Student: The target is a META domain-containing protein from Sphingomonadales.

Target sequence: MRRAPPTLAVLLAPLLAVACTTPTPPVAGPSPGGPPLLGTEWRLVEFESSKDAIGTVRPGPDEVWTLRLDPDGSAAMGLFCNRGFGSWTSPDSRSARGSLEIKATGSSMAACPVGTITRLPADFAHIRSFVIADGRLHLNLMMDGGNYVWAPTH

Starting minibinder: PKKFELTFFMSDDYEENANLFLEQARDALDKLENSGEKNPDEFDQLIKILQQYINALKIKEEEEPEKSKEIQKFIKKAKEIKEEAKEIKKRKQ

In silico complex, binder last:
């Protein structure tokens, strides 16, 4: 005789209503005319001076210059036999063109052979815009300084 | 072949950058001088690195001629270390 004992309900902690604002997914648009700006390893093809007397300057056969811009804001550079690192900013990094600034923050400094590309380490700070077209990256310098033309390594 | 290299930091402060580089170059030279080995290739690499640095400063001087006195100060210091490295290499041979 006499009834079942009452079951103790453990009070659940209040569920916080987390407002799940789904972030707008990043626009993963196609890269018109080539690979995306970010994550691609770019190899220098040439410097195109705006001064006719200089014209086009190309690295020699063993002279390799590379650039990779990573989504975390870091930049990695191959500087002939040296390595460089820095940061970049662009509001247009997912587009085929727009503003770009690069800030080199350090490098290795080993004795390299003499190359034909002599100003690129200083010129990174002079980049203002980019265009990706026909499988190539064009990095344009301020003040009619010319442009560096790059192709993907892959 | 042994690779000899320094690390160069680039900040917006040219004086800070130059002082950091020249300090590394001085330290590298002091280590080579105090080594029991002759290290001719490492001396040659340090000398070439110093010449590369001087050439980079000359490019900067062309871009900012109003800073020529400051830039020439660092060129002079780099040249002094380079010549000292040549002398020490010669004495150790």
């Amino acid at each position: 005789m006499r009834r079942a004992p009452p079951t103790l309900a453990v009070l659940l902690a209040p569920l916080l209503a987390v407002a799940c604002t789904t972030p707008t997914p990043p626009v993963a648009g196609p890269s018109p005319g080539g690979p995306p700006l970010l994550g691609t390893e770019w190899r220098l093809v040439e410097f195109e001076s705006s001064k006719d007397a200089i014209g086009t300057v190309r690295p020699g056969p063993d002279e390799v210059w590379t650039l990779r811009l990573d989504p975390d804001g870091s930049a990695a550079m191959g500087l002939f036999c040296n390595r460089g690192f820095g940061s970049w900013t662009s509001p247009d990094s997912r587009s085929a063109r727009g503003s770009l600034e690069i800030k080199a923050t350090g490098s290795s400094m080993a004795a390299c052979p003499v190359g034909t590309i002599t100003r690129l380490p200083a010129d990174f700070a002079h980049i203002r815009s980019f265009v990706i077209a026909d499988g190539r990256l064009h990095l344009n310098l301020m003040m009619d300084g010319g442009n560096y033309v790059w192709a993907p390594t892959h | 072949p042994k690779k000899f290299e320094l690390t160069f930091f680039m900040s917006d402060d040219y004086e800070e950058n130059a002082n950091l580089f020249l300090e590394q170059a001085r330290d590298a030279l002091d280590k080579l001088e105090n080594s029991g080995e002759k290290n001719p290739d490492e001396f040659d690499q340090l000398i070439k690195i110093l010449q590369q640095y001087i050439n980079a400063l000359k490019i900067k001087e062309e871009e900012e001629p109003e800073k020529s006195k400051e830039i020439q100060k660092f060129i002079k210091k780099a040249k002094e270390i380079k010549e000292e490295a040549k002398e020490i290499k010669k004495r150790k041979q």

All structures and binding changes here are computed by a model rather than measured.

What does Lys3Thr + Glu5Tyr do to the binder?

Tutor: Both are loop residues. Lys3 sits near the like-charged target Arg83, while Glu5 forms a salt bridge with that arginine and rests against target Ala110. The mutant is less likely to bind, by the model, and has no reliable pose. Losing the bridge may outweigh any relief from repulsion.

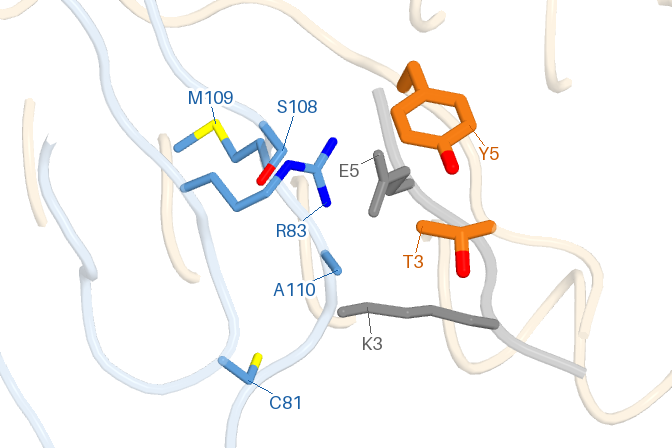
Lys3Thr + Glu5Tyr overlaid on the parent's pose, with old side chains gray, new ones orange and target residues, including Arg83 and Ala110, blue. The close-ups each come from a single predicted structure, whose polar contacts are dashed; the text goes by what most predictions agree on, which may be fewer bonds.

Student: And Glu5Lys alone?

Tutor: This reverses the charge facing target Arg83 and gives a predicted loss. The binder's placement becomes uncertain, plausibly because attraction turns into repulsion.

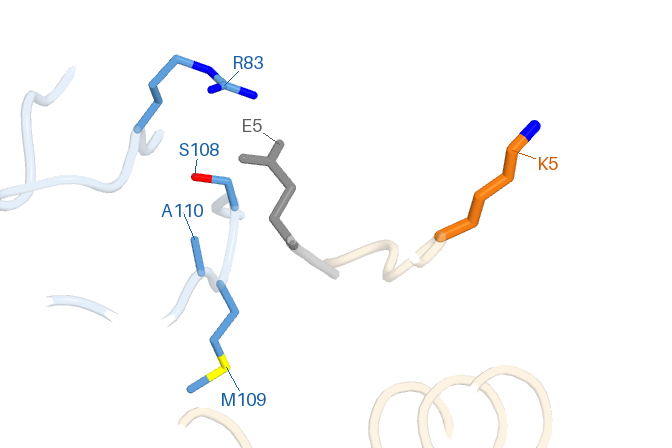
Glu5Lys overlaid on the parent's pose, near target Arg83 and Ala110.

Student: What about Phe8Val + Tyr14Leu?

Tutor: Phe8, in the binder's strand, hydrogen-bonds backbone to backbone with target Ser107 and lies against target Met109. Tyr14, in the first helix, has no consistent target contact. The predicted gain is large, and this mutant becomes the parent sequence.

Val8 keeps the same contacts, and binder Met10 now also touches target Gly106. Valine favors strand geometry and may steady the pairing, but the contacts explain little, and neither mutation can be credited alone.

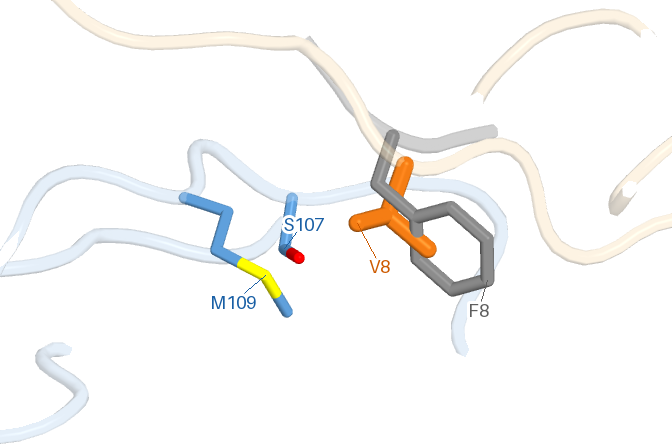
Phe8Val beside target Ser107 and Met109.

Student: How does Gln52Ile fare?

Tutor: Gln52, in the second helix, hydrogen-bonds to the backbone of target Ala110 and Cys112. By the model, the mutant is far less likely to bind, and no dependable pose emerges. Isoleucine lacks the amide that probably holds this target loop.

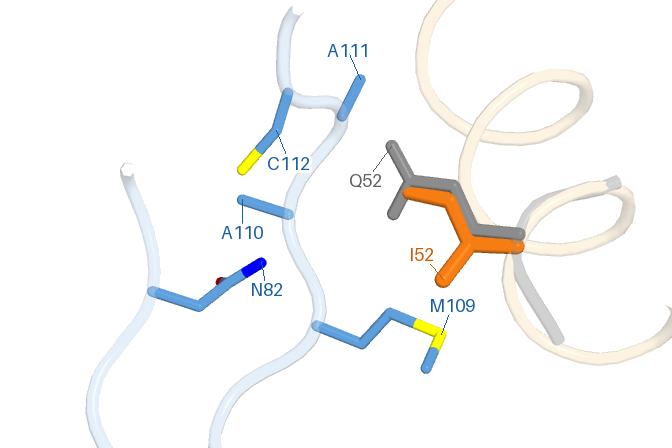
Gln52Ile overlaid on the parent's pose, near target Ala110 and Cys112.

Student: What happens with Glu63Asp?

Tutor: In the current parent sequence, Glu63 on the second helix forms a salt bridge with target Arg119 and sits near the like-charged target Asp123. It also touches and hydrogen-bonds to target His126. Shortening it brings a predicted gain, so Asp63 joins Val8 and Leu14 in the parent sequence.

Aspartate keeps the bridge, remains near Asp123 and gives up His126. A shorter side chain may lose less freedom on forming the bridge, though the contacts alone don't explain the gain.

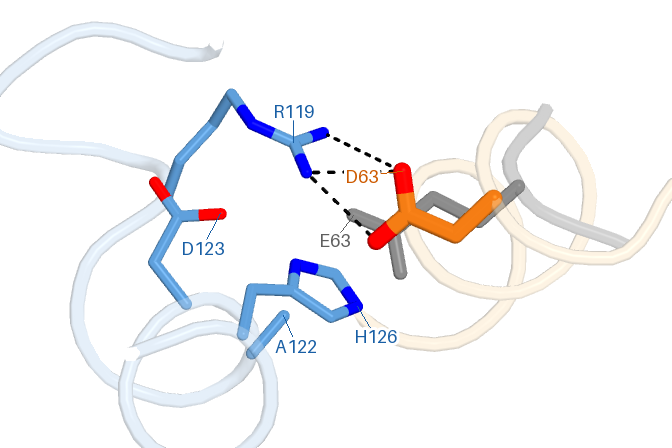
Glu63Asp with target Arg119, Asp123 and His126.

Student: And Tyr53Ser + Asp63Glu?

Tutor: Tyr53, on the second helix, leans on target Met109, and Asp63 pairs with target Arg119. The result is a large predicted loss, with no trustworthy placement. Glutamate at 63 is already the less favored acid, and removing the aromatic ring probably adds to the cost by uncovering Met109.

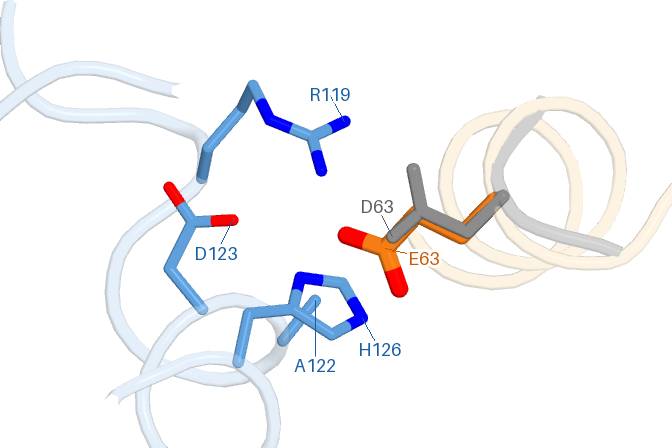
Asp63Glu overlaid on the parent's pose, near target Arg119, Asp123 and His126.

Student: What does Val8Asn + Gln52Leu do?

Tutor: Val8 pairs with target Ser107 and touches target Met109, while Gln52 bonds to the backbone of target Ala110 and Cys112. The model finds this mutant far less likely to bind and cannot place it reliably. Leucine, like isoleucine, cannot replace the glutamine's hydrogen bonds, and asparagine puts a polar group beside methionine. Either could contribute.

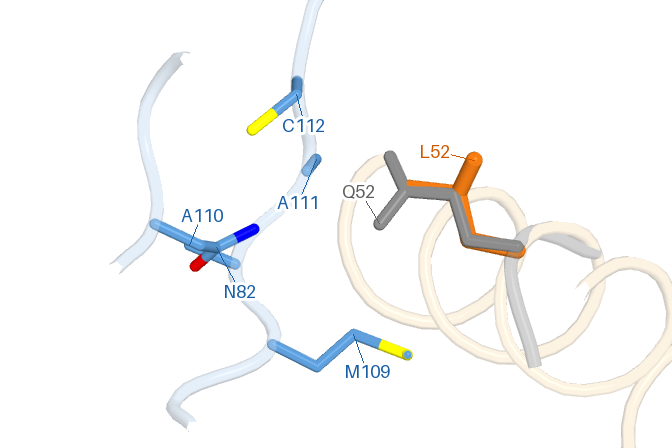
Gln52Leu overlaid on the parent's pose, near target Ala110 and Cys112.

Student: How about Ile59Tyr + Glu62Gly?

Tutor: Both second-helix residues meet target Arg119, Ile59 through packing and Glu62 through a salt bridge. A large predicted loss follows. Tyr59 only grazes target Thr118 and Arg119, and Gly62 makes no lasting contact. Binder Asp63 is no longer near target Asp123, but that relief apparently cannot offset a looser hold on the arginine. Glycine may also destabilize the helix.

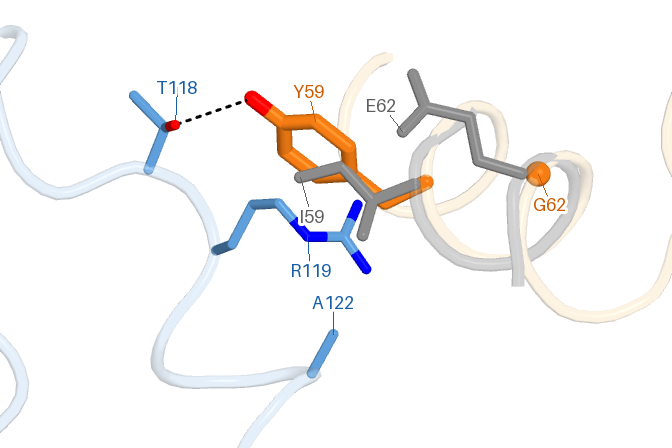
Ile59Tyr + Glu62Gly with target Thr118, Arg119 and Ala122.

Student: What comes of Lys48Leu + Ile49Leu?

Tutor: On the second helix, Lys48 touches target Ala111 and hydrogen-bonds to the backbone of target Cys112. Ile49 nestles against target Met109, Ala110 and Ala111. This pair is much less likely to bind, by the model.

Leu48 keeps Ala111 but loses the hydrogen bond, and Leu49 no longer reaches Ala111. Nearby, binder Gln45 also loses Ala111, and binder Gln52 loses its bond to Ala110. New packing, of Gln52 against Ala111 and binder Glu5 against target Ser108, does not appear to compensate. The target loop seems to need both polar partners and a precise shape.

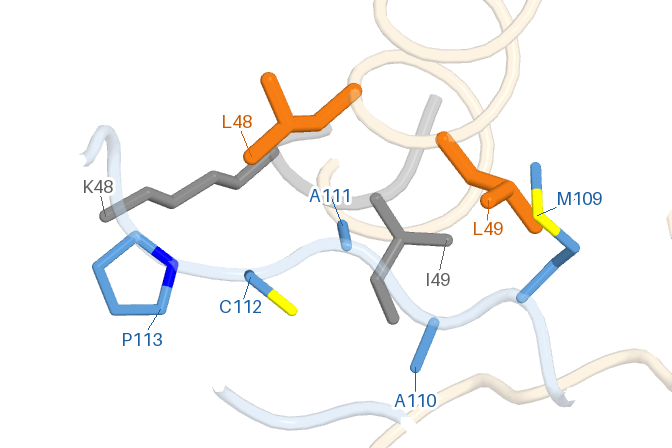
Lys48Leu + Ile49Leu along the target stretch from Met109 to Pro113.

Student: And Glu5Leu?

Tutor: Glu5 still pairs with target Arg83 and touches target Ala110. Leucine brings a large predicted loss and leaves the pose unresolved. It offers similar bulk without charge, which suggests that packing alone is insufficient here.

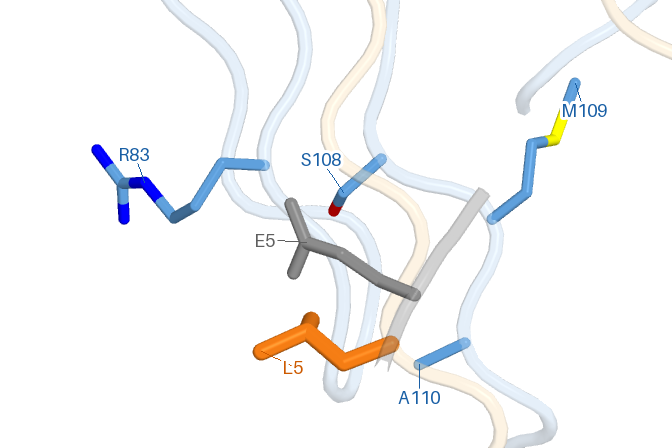
Glu5Leu beside target Arg83 and Ala110.

Student: What about Glu5Phe?

Tutor: This puts an aromatic ring in place of the acid facing target Arg83 and Ala110. By the model, binding is far less likely, with no convincing pose. A ring can stack against arginine, but here it apparently cannot substitute for the salt bridge.

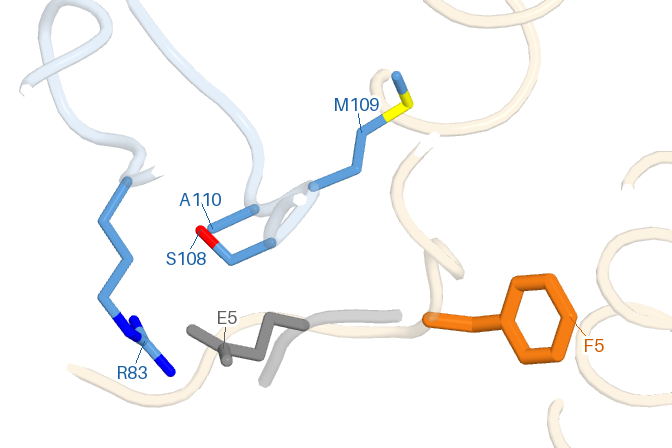
Glu5Phe overlaid on the parent's pose, near target Arg83 and Ala110.

Student: How does Phe9Tyr + Ile49Tyr fare?

Tutor: Phe9, in the strand, only brushes target Thr105, whereas Ile49 fits against target Met109, Ala110 and Ala111. The predicted loss is large, and the binder's position is uncertain. Crowding by the bulky Tyr49 is a plausible cause, though its effect cannot be separated from that of Tyr9.

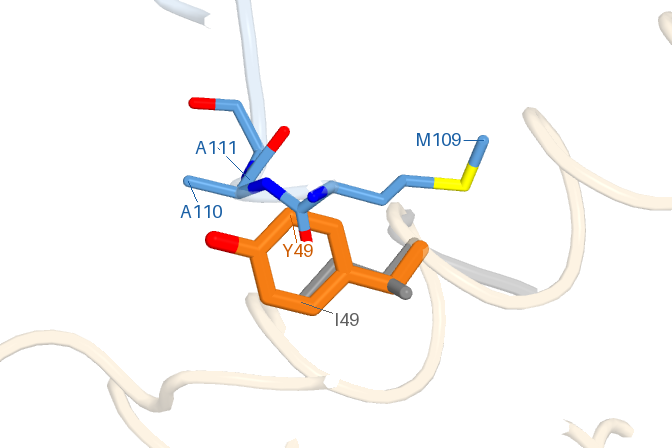
Ile49Tyr overlaid on the parent's pose, near target Met109, Ala110 and Ala111.

Student: What happens with Val8Asn + Met10Ser?

Tutor: Val8 meets target Ser107 and Met109. Met10, in the loop just past the strand, lies across target Ala104, Thr105 and Gly106 and pairs its backbone with that of Thr105. Together the mutations give a large predicted loss and no settled pose. Backbone bonds remain chemically possible, but these small polar side chains probably remove the packing that supports them.

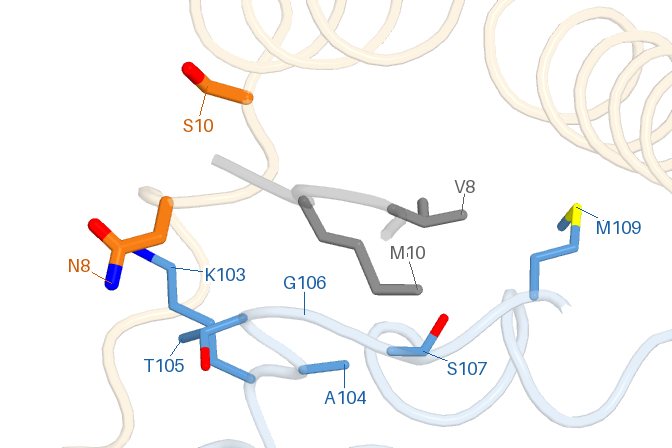
Val8Asn + Met10Ser overlaid on the parent's pose, near target Ala104, Thr105, Ser107 and Met109.

Student: And Asp63His?

Tutor: Asp63 bridges to target Arg119 while sitting near target Asp123. The mutant is less likely to bind, by the model. Histidine touches and hydrogen-bonds to target His126 and removes the like-charge pairing, but it forfeits the bridge. Glutamate and histidine both reach His126 and both trail aspartate, so a short acid paired with Arg119 seems more valuable than that contact.

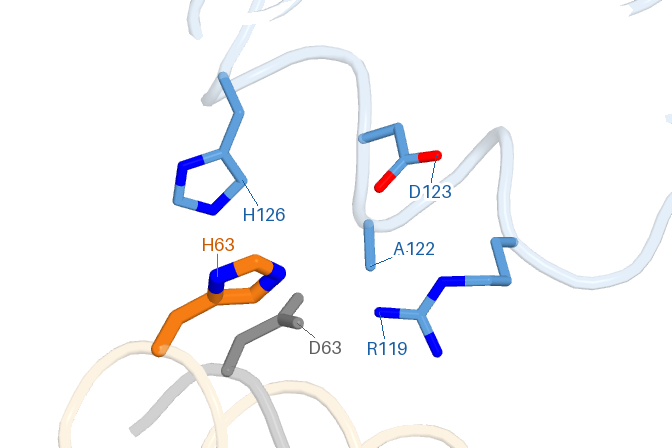
Asp63His with target Arg119, Asp123 and His126.

Student: What does Glu5Leu + Gln45Glu do?

Tutor: Glu5 meets target Arg83 and Ala110, and Gln45, on the second helix, rests against target Ala111. There is a large predicted loss, and the binder cannot be positioned with confidence. Glu5Leu alone is already very costly, so this says little about Glu45 except that it offers no rescue.

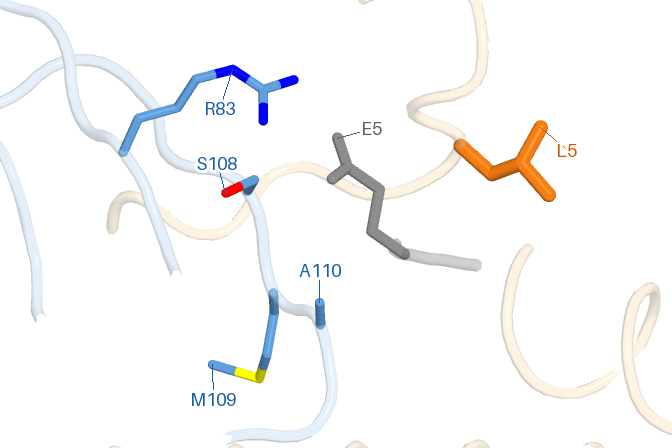
Glu5Leu overlaid on the parent's pose, near target Arg83 and Ala110.

Student: How about Glu5Asp?

Tutor: This keeps the charge facing target Arg83 and Ala110 but shortens the side chain by one carbon. The model makes it far less likely to bind. Asp5 loses both partners and merely skims target Ser108, while binder Met10 loses its packing against target Thr105. Reach appears to matter as well as charge, so the shortening that suits position 63 does not suit position 5.

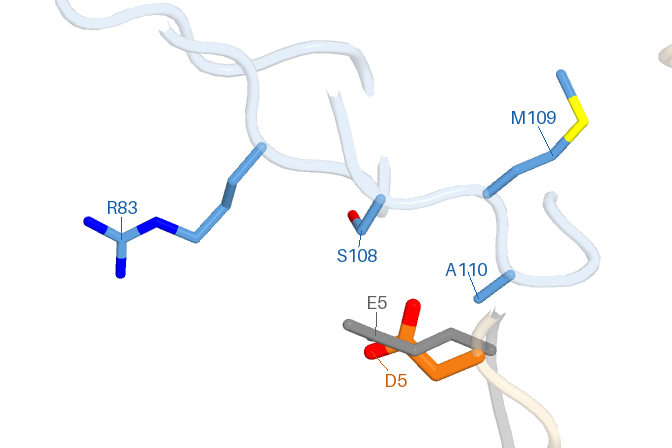
Glu5Asp beside target Arg83, Ser108 and Ala110.

Student: Which sequence ranks highest overall?

Tutor: The one carrying Phe8Val + Tyr14Leu + Glu63Asp. By the model, it is far more likely to bind than the starting minibinder, and its interface is predicted with confidence.

Its sequence is: PKKFELTVFMSDDLEENANLFLEQARDALDKLENSGEKNPDEFDQLIKILQQYINALKIKEEDEPEKSKEIQKFIKKAKEIKEEAKEIKKRKQ

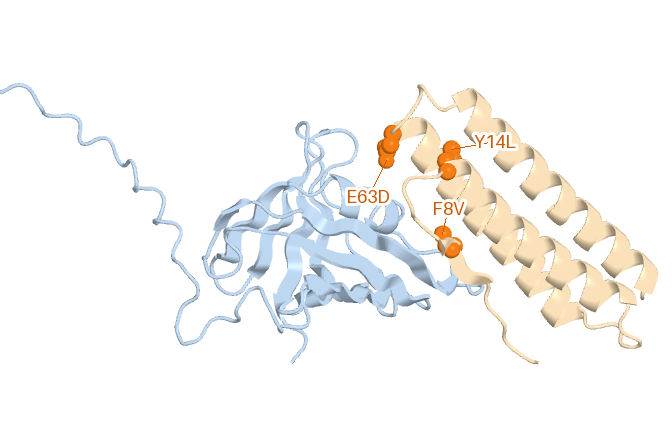
The whole final complex, with the target pale blue, the binder pale orange and the side chains of binder Val8, Leu14 and Asp63 as orange spheres.

Student: So what does this target want from a binder?

Tutor: The predictions favor an extended segment whose backbone pairs with the target's, joining binder Leu6, Val8 and Met10 to target Met109, Ser107 and Thr105, respectively. They also favor hydrophobic cover for target Met109 from binder Val8, Phe21, Ile49 and Tyr53, although valine's advantage is seen only alongside Leu14.

Against the target loop from Ala110 to Cys112, the preferred binder offers hydrogen-bond donors at Lys48 and Gln52, with close packing from Gln45 and Ile49. The target's arginines are best met by acids of suitable length: binder Glu5 for Arg83, and binder Glu62 and the shorter Asp63 for Arg119, with Ile59 packed alongside.

On the binder, the predictions argue against shortening, neutralizing or reversing the acid at 5, putting a hydrophobic residue at 52, and trading the salt bridge at 63 for contact with target His126. With less certainty, because the mutations come in pairs, they also disfavor small polar residues at 8, 10 and 53, leucine at 48 and 49, tyrosine at 49 or 59, and glycine at 62.